Scientist: What surface does this binder cover? The target is a UPF0033 domain-containing protein from Syntrophobacteraceae, possibly one domain of a longer chain, and the binder is a small helical protein that lies against a largely greasy helical face and the loop leading into it.

Target sequence: MQADKKLDLCGVLAPYCLLMCKSELAYMEPEAILEVHLRDPQTIEDLLTILDRSGETVLAQLQGEDHTCLWILKGKSKRPHAAASPGM

Starting binder, the first current lead: NKKKFISILEKFFDKIEKPFGEEEAEQYRIAKKGALRQLKEAKSNKEIKKLMEKTAKQMRQILKNRDPDAERIFKAFKKEVKEVLAQ

Computed backbone of the complex, before any changes:
Amino acid sequence: MQADKKLDLCGVLAPYCLLMCKSELAYMEPEAILEVHLRDPQTIEDLLTILDRSGETVLAQLQGEDHTCLWILKGKSKRPHAAASPGM
Amino acid sequence: NKKKFISILEKFFDKIEKPFGEEEAEQYRIAKKGALRQLKEAKSNKEIKKLMEKTAKQMRQILKNRDPDAERIFKAFKKEVKEVLAQ
Repeated sequence: MQADKKLDLCGVLAPYCLLMCKSELAYMEPEAILEVHLRDPQTIEDLLTILDRSGETVLAQLQGEDHTCLWILKGKSKRPHAAASPGM
Repeated sequence: NKKKFISILEKFFDKIEKPFGEEEAEQYRIAKKGALRQLKEAKSNKEIKKLMEKTAKQMRQILKNRDPDAERIFKAFKKEVKEVLAQ
């Protein structure tokens, strides 16, 4: 499956895995696809839970030889206002 | 010196909070809490060093292209950790 971005979480500390995935999705265009690589089944389960709550859709999950691959469709969500002009 | 590492990590998280908007806020709080818990539960300087080094690497990946101040904050964090480890 083709993706617009790839994120490798294999080796990322557990506290940061979900944040890293959400952070990548936050700056992606709506309907863009993120390919995520994970090893830990508990992290995969946790990620699926938070994606369901935030309206992102898991298009596919494929168990590979040394990791699991997820393809995540970015839902329609508002981007943070980091670039907003504070003076006007 | 675990109290010093806890203080350094808390300060670091407080300083990097700005780039994380509403879509990430819950996961940011979970990450902060989880990382501090792992630090408090660490039983050796080796575990602490590994945790702090991975924090630097992984948070740098998250913060890149977000805020110019992030790199300055990251460098200060690494320096403070290095100074405590050298004692």

Colleague: The middle of that face is target Y16, L19 and M20, with target L13 and P15 at one end and Y27 at the other. Target K22 and R53 add positive charge. Binder helix 2 brings Y28 and A31 to L19, and A35 to Y16. Helix 3 brings T55 and Q58, which hydrogen-bond to Y16 and to the loop backbone at G11 and L13, while I62 sits on L19 and M20. All of this, including every effect on binding we discuss, comes from a structure prediction model and not from a laboratory test.

Scientist: The first candidate is F13Y + A35G, both on the binder. Is it an improvement over the current lead for binding the target?

Colleague: No, it's a predicted step backward, so the lead stays. F13 hardly meets target Y16, whereas Y13 rests on P15 and Y16 and its backbone hydrogen-bonds to Y16. A35 loses its packing on Y16 when it becomes glycine. The whole pose moves, and the E26 salt bridge to target R53 disappears. The new contacts may not repay those losses, but the two edits can't be separated.

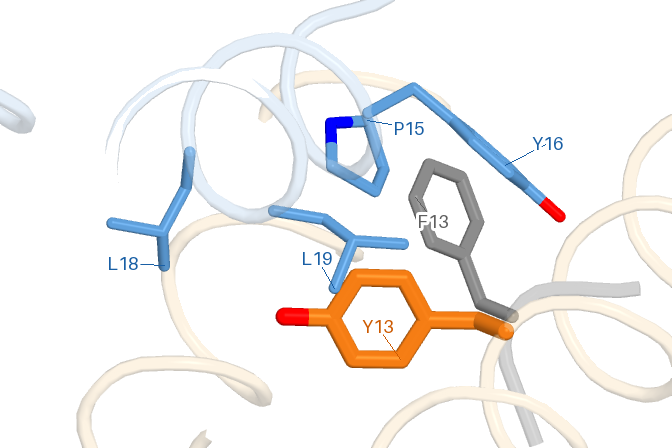
F13Y in orange over the old F13 in gray, with target residues P15, Y16, L18 and L19 in blue. The close-ups each come from a single predicted structure, whose polar contacts are dashed; the discussion ignores those that don't recur across predictions.

Scientist: Next, K50R on binder helix 3. Would you expect it to help this binder engage the target?

Colleague: Yes, it is predicted to help, and K50R joins the current lead. The contacts don't say why. Neither lysine nor arginine has a steady partner on the target, both are positively charged, and the modelled E26 salt bridge to target R53 is actually lost.

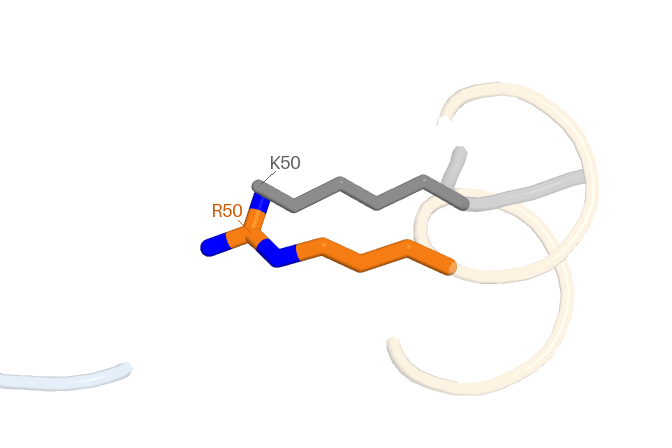
K50R on the binder, with no target residue close enough to be drawn.

Scientist: Then A35L on helix 2, where the alanine sits on target Y16. Is this a poorer binder than the current lead?

Colleague: Yes, a much poorer binder by prediction, and the lead is unchanged. The model finds no reliable placement for this candidate, so there are no new contacts to read. Leucine is much bulkier than alanine, and a likely inference is that it doesn't fit where the helix runs close to the target.

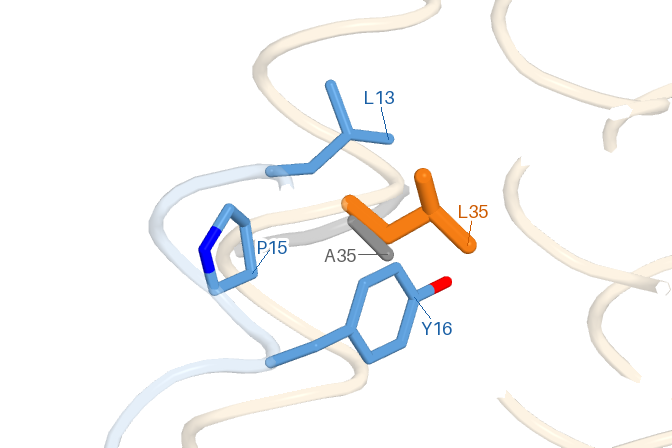
A35L laid onto the earlier design's pose, near target residues L13, P15 and Y16.

Scientist: I62V trims a helix 3 side chain that lies on target L19 and M20. Is it an improvement over the current lead?

Colleague: No, it's a step backward in the prediction, and I62 stays. V62 still touches L19 and M20, and its backbone gains a hydrogen bond to target S23. The E26 salt bridge to R53 also returns. But F20 comes away from L19, and Q27 from L18 and L19. Valine's smaller size may leave this greasy area less well filled.

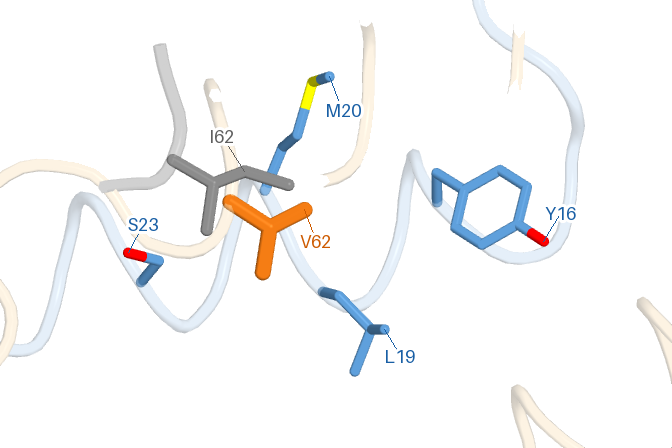
I62V on the binder, with target residues Y16, L19, M20 and S23.

Scientist: The next candidate changes four binder residues together: F20V + E24I + A31F + I62M. Would you expect it to help engagement?

Colleague: No, it should hinder engagement badly, according to the model, so none of the four is kept. In the lead, F20 and I62 cover target L19, A31 touches Y16 and L19, and E24 hydrogen-bonds to S23. The variant has no dependable modelled pose, so its contacts can't be compared, and the blame can't be assigned to any one edit.

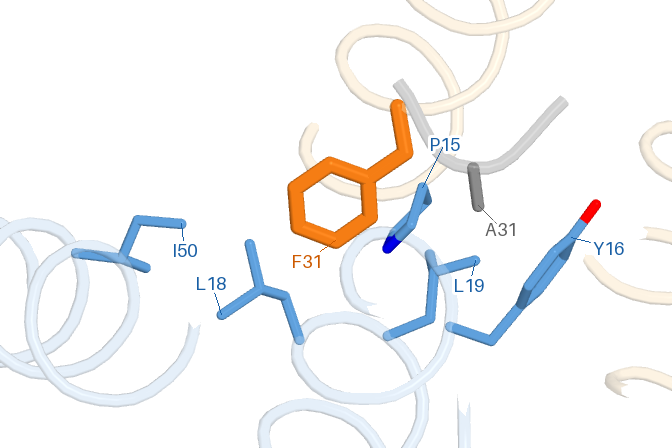
A31F on the binder, with target residues P15, Y16, L18, L19 and I50.

Scientist: E24Q changes only that glutamate, which hydrogen-bonds to target S23. Is it a poorer binder than the current lead?

Colleague: Yes, a far poorer binder is predicted, and E24 remains. Again the model can't settle on a placement. Glutamine is about the same size and still polar, so the missing negative charge is the likeliest reason, though there is no trustworthy new contact to confirm it.

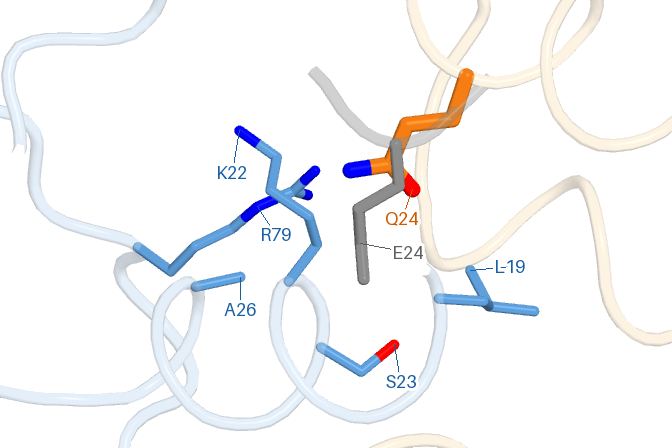
E24Q laid onto the earlier design's pose, with target residues L19, K22, S23, A26 and R79.

Scientist: F20W swaps one aromatic for another in the loop after helix 1. Is it an improvement over the current lead?

Colleague: No, it's predicted to be on par, so the lead keeps F20. W20 stays on target L19, as F20 did, and E24 gains some packing on S23. Both side chains are large, aromatic and greasy, which probably explains why so little changes.

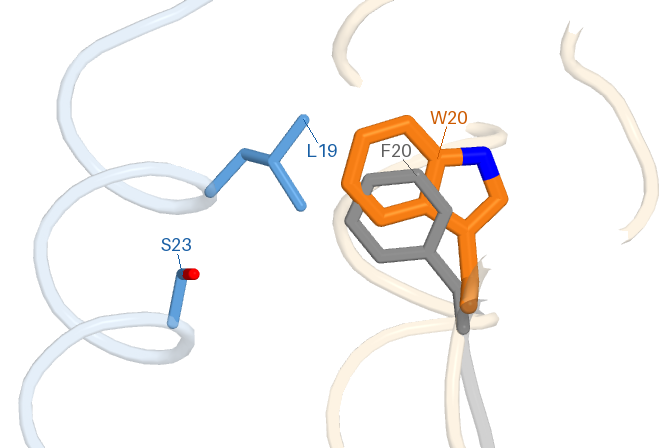
F20W on the binder, with target residues L19 and S23.

Scientist: P19N is right beside it, at the end of helix 1. Would you expect it to help this binder engage the target?

Colleague: Yes, the model expects it to help, and P19N is carried forward. Position 19 has no steady contact before or after. Nearby, E24 gains packing on target S23 while R66 loses a hydrogen bond to it. Those shifts don't clearly explain the gain. An effect on the binder's own fold is possible, since proline restricts the backbone and asparagine doesn't.

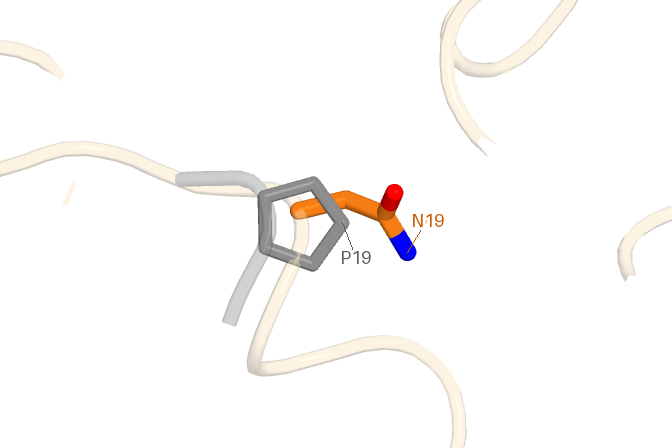
P19N on the binder, with no target residue close enough to be drawn.

Scientist: Now E23R + L51M. E23 is near target K22, and L51 is near L13. Is this candidate a poorer binder than the current lead?

Colleague: Yes, a much poorer binder in the prediction, and both edits are dropped. M51 does settle onto L13, but R23 puts a positive charge close to target R79, and E24 loses its packing on S23. Repulsion between like charges is a plausible cause, although the paired edit prevents a firm verdict.

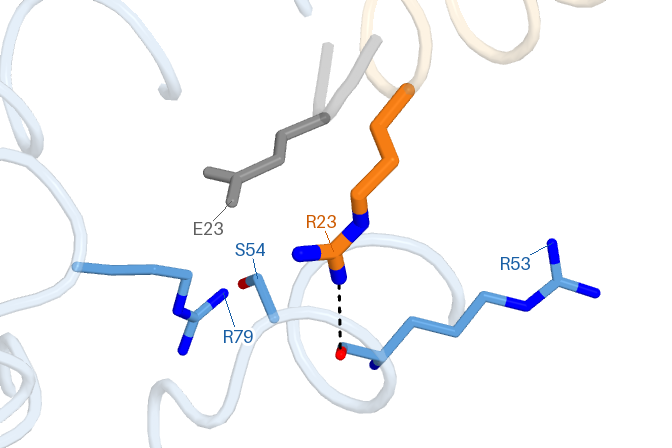
E23R with the old binder laid onto the new pose, near target residues R53, S54 and R79.

Scientist: E23I + R66K changes position 23 differently, along with an arginine that packs on target Y27. Is it an improvement?

Colleague: No, it's a large step backward by prediction, and the lead stands. No convincing pose emerges, so the new contacts are unknown. R66K keeps the positive charge, while E23I removes a negative one near target K22. That makes E23I the more suspect edit, but nothing here isolates it.

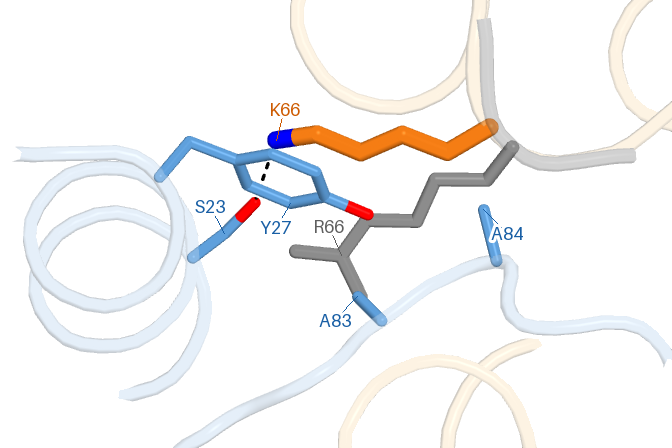
R66K on the binder, with target residues S23, Y27, A83 and A84.

Scientist: Y28R replaces the tyrosine that lies on target L19. Would you expect it to help engagement?

Colleague: No, it should hinder engagement severely, the model suggests, so Y28 stays. The variant has no settled pose to inspect. The likely reason is that a charged arginine is a poor substitute for an aromatic ring against greasy L19.

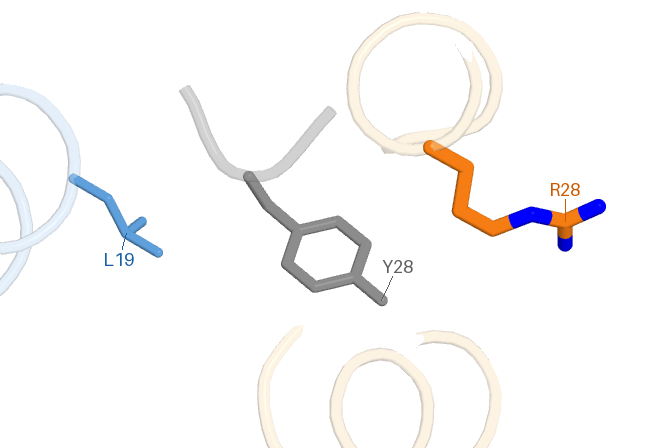
Y28R laid onto the earlier design's pose, with target residue L19.

Scientist: R66L tests the Y27 end of the surface by itself. Is it a poorer binder than the current lead?

Colleague: Yes, a poorer binder is predicted, and R66 is retained. L66 hardly reaches target Y27, and the pose shifts. L51 gains L13 and I62 gains Y16, but F20 leaves L19 and E24 loses S23 altogether. Leucine can't offer the polar interactions arginine can, which may weaken this end.

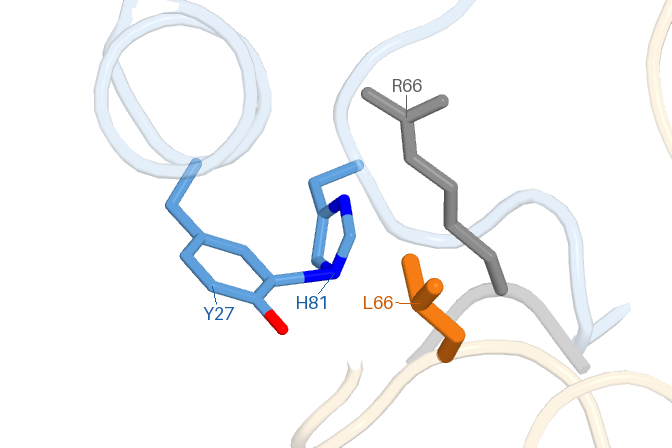
R66L with the old binder laid onto the new pose, near target residues Y27 and H81.

Scientist: Q27I is next, on helix 2, where Q27 spans target L18, L19, K22 and I50. Is it an improvement over the current lead?

Colleague: No, it's a step backward in the prediction, so Q27 stays. I27 keeps L18, L19 and I50 but gives up K22, and A31 loses Y16. Isoleucine is greasy, so it probably suits the neighbourhood of a charged lysine less well than a polar side chain does.

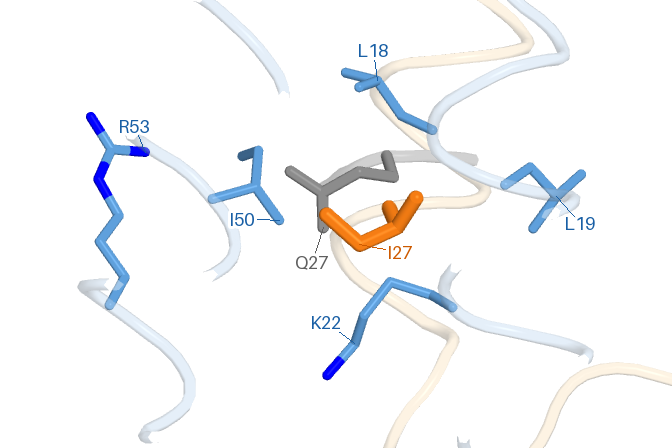
Q27I on the binder, with target residues L18, L19, K22, I50 and R53.

Scientist: Another set of four: F13L + F20R + Q38K + T55S. Would you expect it to help the binder engage the target?

Colleague: No, the prediction is that it strongly hinders engagement, and the lead is unchanged. S55 keeps both the hydrogen bond and the packing on target Y16, and K38 still touches P15. L13, however, nearly loses Y16, and R20 gives up L19. The pose moves and E24 loses S23. Losing two aromatic side chains may matter, but the edits aren't separated.

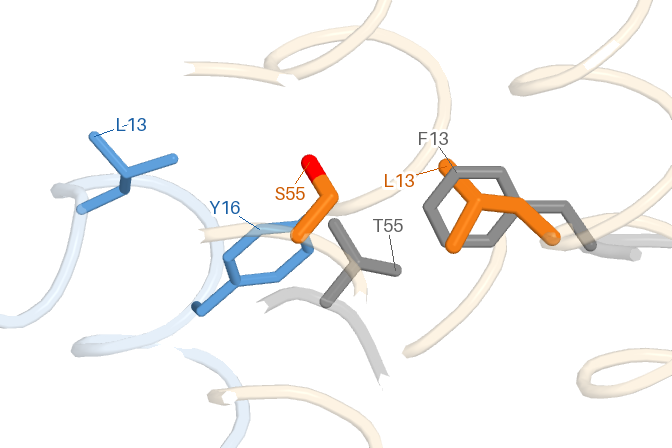
T55S and F13L on the binder, with target residues L13 and Y16.

Scientist: A31L enlarges the alanine that touches target Y16 and L19. Is it a poorer binder than the current lead?

Colleague: Yes, a far poorer binder by prediction, so A31 stays. L31 keeps Y16 and L19 and adds P15, and several neighbours gain L13. Yet F13 leaves Y16, F20 leaves L19, and E24 loses its hydrogen bond to S23. The bulkier side chain probably makes its own contacts at the expense of the surrounding fit.

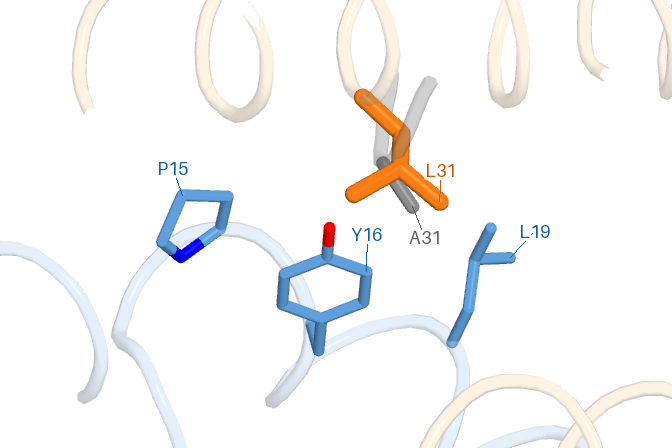
A31L on the binder, with target residues P15, Y16 and L19.

Scientist: Consider Q27D + Q38L + Q58N + R66A, which touches both helices. Is it an improvement over the current lead?

Colleague: No, it's on par in the prediction, and none of these edits is adopted. D27 forms a salt bridge with target K22 but gives up L18, L19 and I50. L38 stays on P15. N58 keeps its packing and the hydrogen bond to the L13 backbone but loses the one to G11, and A66 has no steady contact. Gains and losses may cancel, with no way to rank the four.

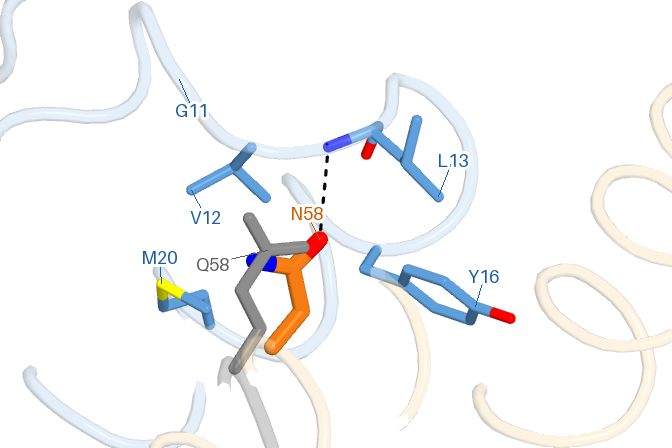
Q58N on the binder, with target residues G11, V12, L13, Y16 and M20.

Scientist: Q38Y + M59F puts in two aromatics, one on each helix. Would you expect it to help engagement?

Colleague: Yes, it is predicted to help, and both edits enter the current lead. Q38 touches only target P15, whereas Y38 covers L13 and P15. F59 keeps M59's contacts with Y16 and L19. R66 also regains a hydrogen bond to S23, though A31 leaves L19. Greasy aromatic surface probably suits these partners, but the credit is shared.

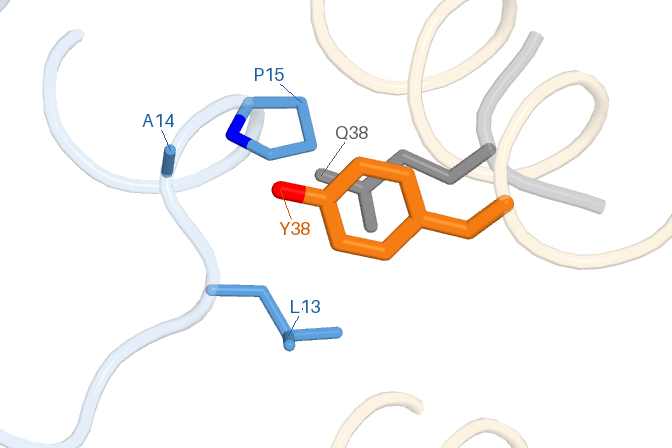
Q38Y on the binder, with target residues L13, A14 and P15.

Scientist: Finally, A35G + Y38L + N65H + R66Y, built on that lead. Is it a poorer binder?

Colleague: No, it is a better binder by prediction, and all four edits are carried forward. L38 holds on to target L13 and P15. H65 now packs on Y27, which N65 hardly met, and Y66 packs on S23 and Y27, giving up R66's hydrogen bond to S23. G35 makes less contact than A35 did. More aromatic surface around Y27 may help, but no single edit can be credited.

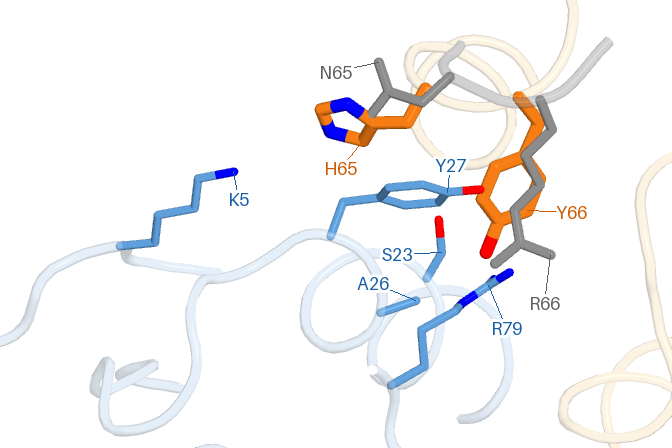
R66Y and N65H on the binder, with target residues K5, S23, A26, Y27 and R79.

Scientist: So which design is best overall?

Colleague: This last one, predicted to be far better than the starting binder, with a confidently modelled interface.

Final binder: NKKKFISILEKFFDKIEKNFGEEEAEQYRIAKKGGLRLLKEAKSNKEIKRLMEKTAKQFRQILKHYDPDAERIFKAFKKEVKEVLAQ

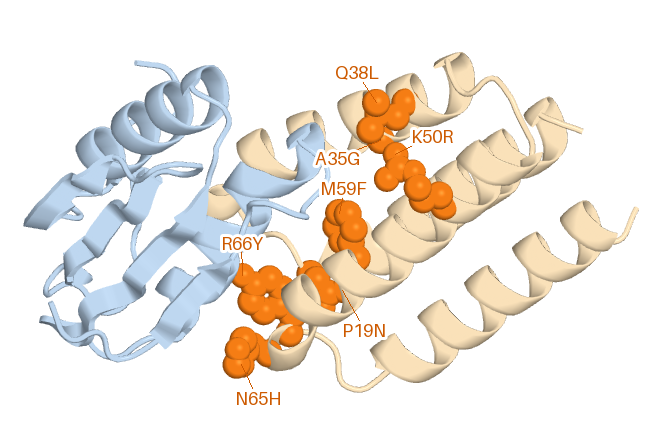
The whole final complex, target in pale blue and binder in pale orange, with side chains that differ from the start as orange spheres.

Scientist: What does this target want from a binder, then?

Colleague: The predictions favor a greasy, closely fitted centre. Y28 and F20 cover target L19, F59 covers Y16 and L19, and I62 covers L19 and M20. Keep position 28 aromatic; tryptophan also seems acceptable at 20. At 62, isoleucine is favored over valine.

Where helix 2 runs close, stay small. Leucine at 31 or 35 is predicted to be very costly, while glycine at 35 appears in both a losing and a winning combination. At 38, leucine or tyrosine can cover target L13 and P15.

Polar side chains still matter. T55 hydrogen-bonds to target Y16, and Q58 to the loop backbone. Position 27 favors glutamine over isoleucine beside K22. Keep the negative charge at E24, and be wary of losing it at E23, where both failures involve a second edit. Around target Y27, H65 and Y66 look promising together, while leucine at 66 does not.

Finally, K50R and P19N are reminders that a predicted gain can come without any visible contact to explain it.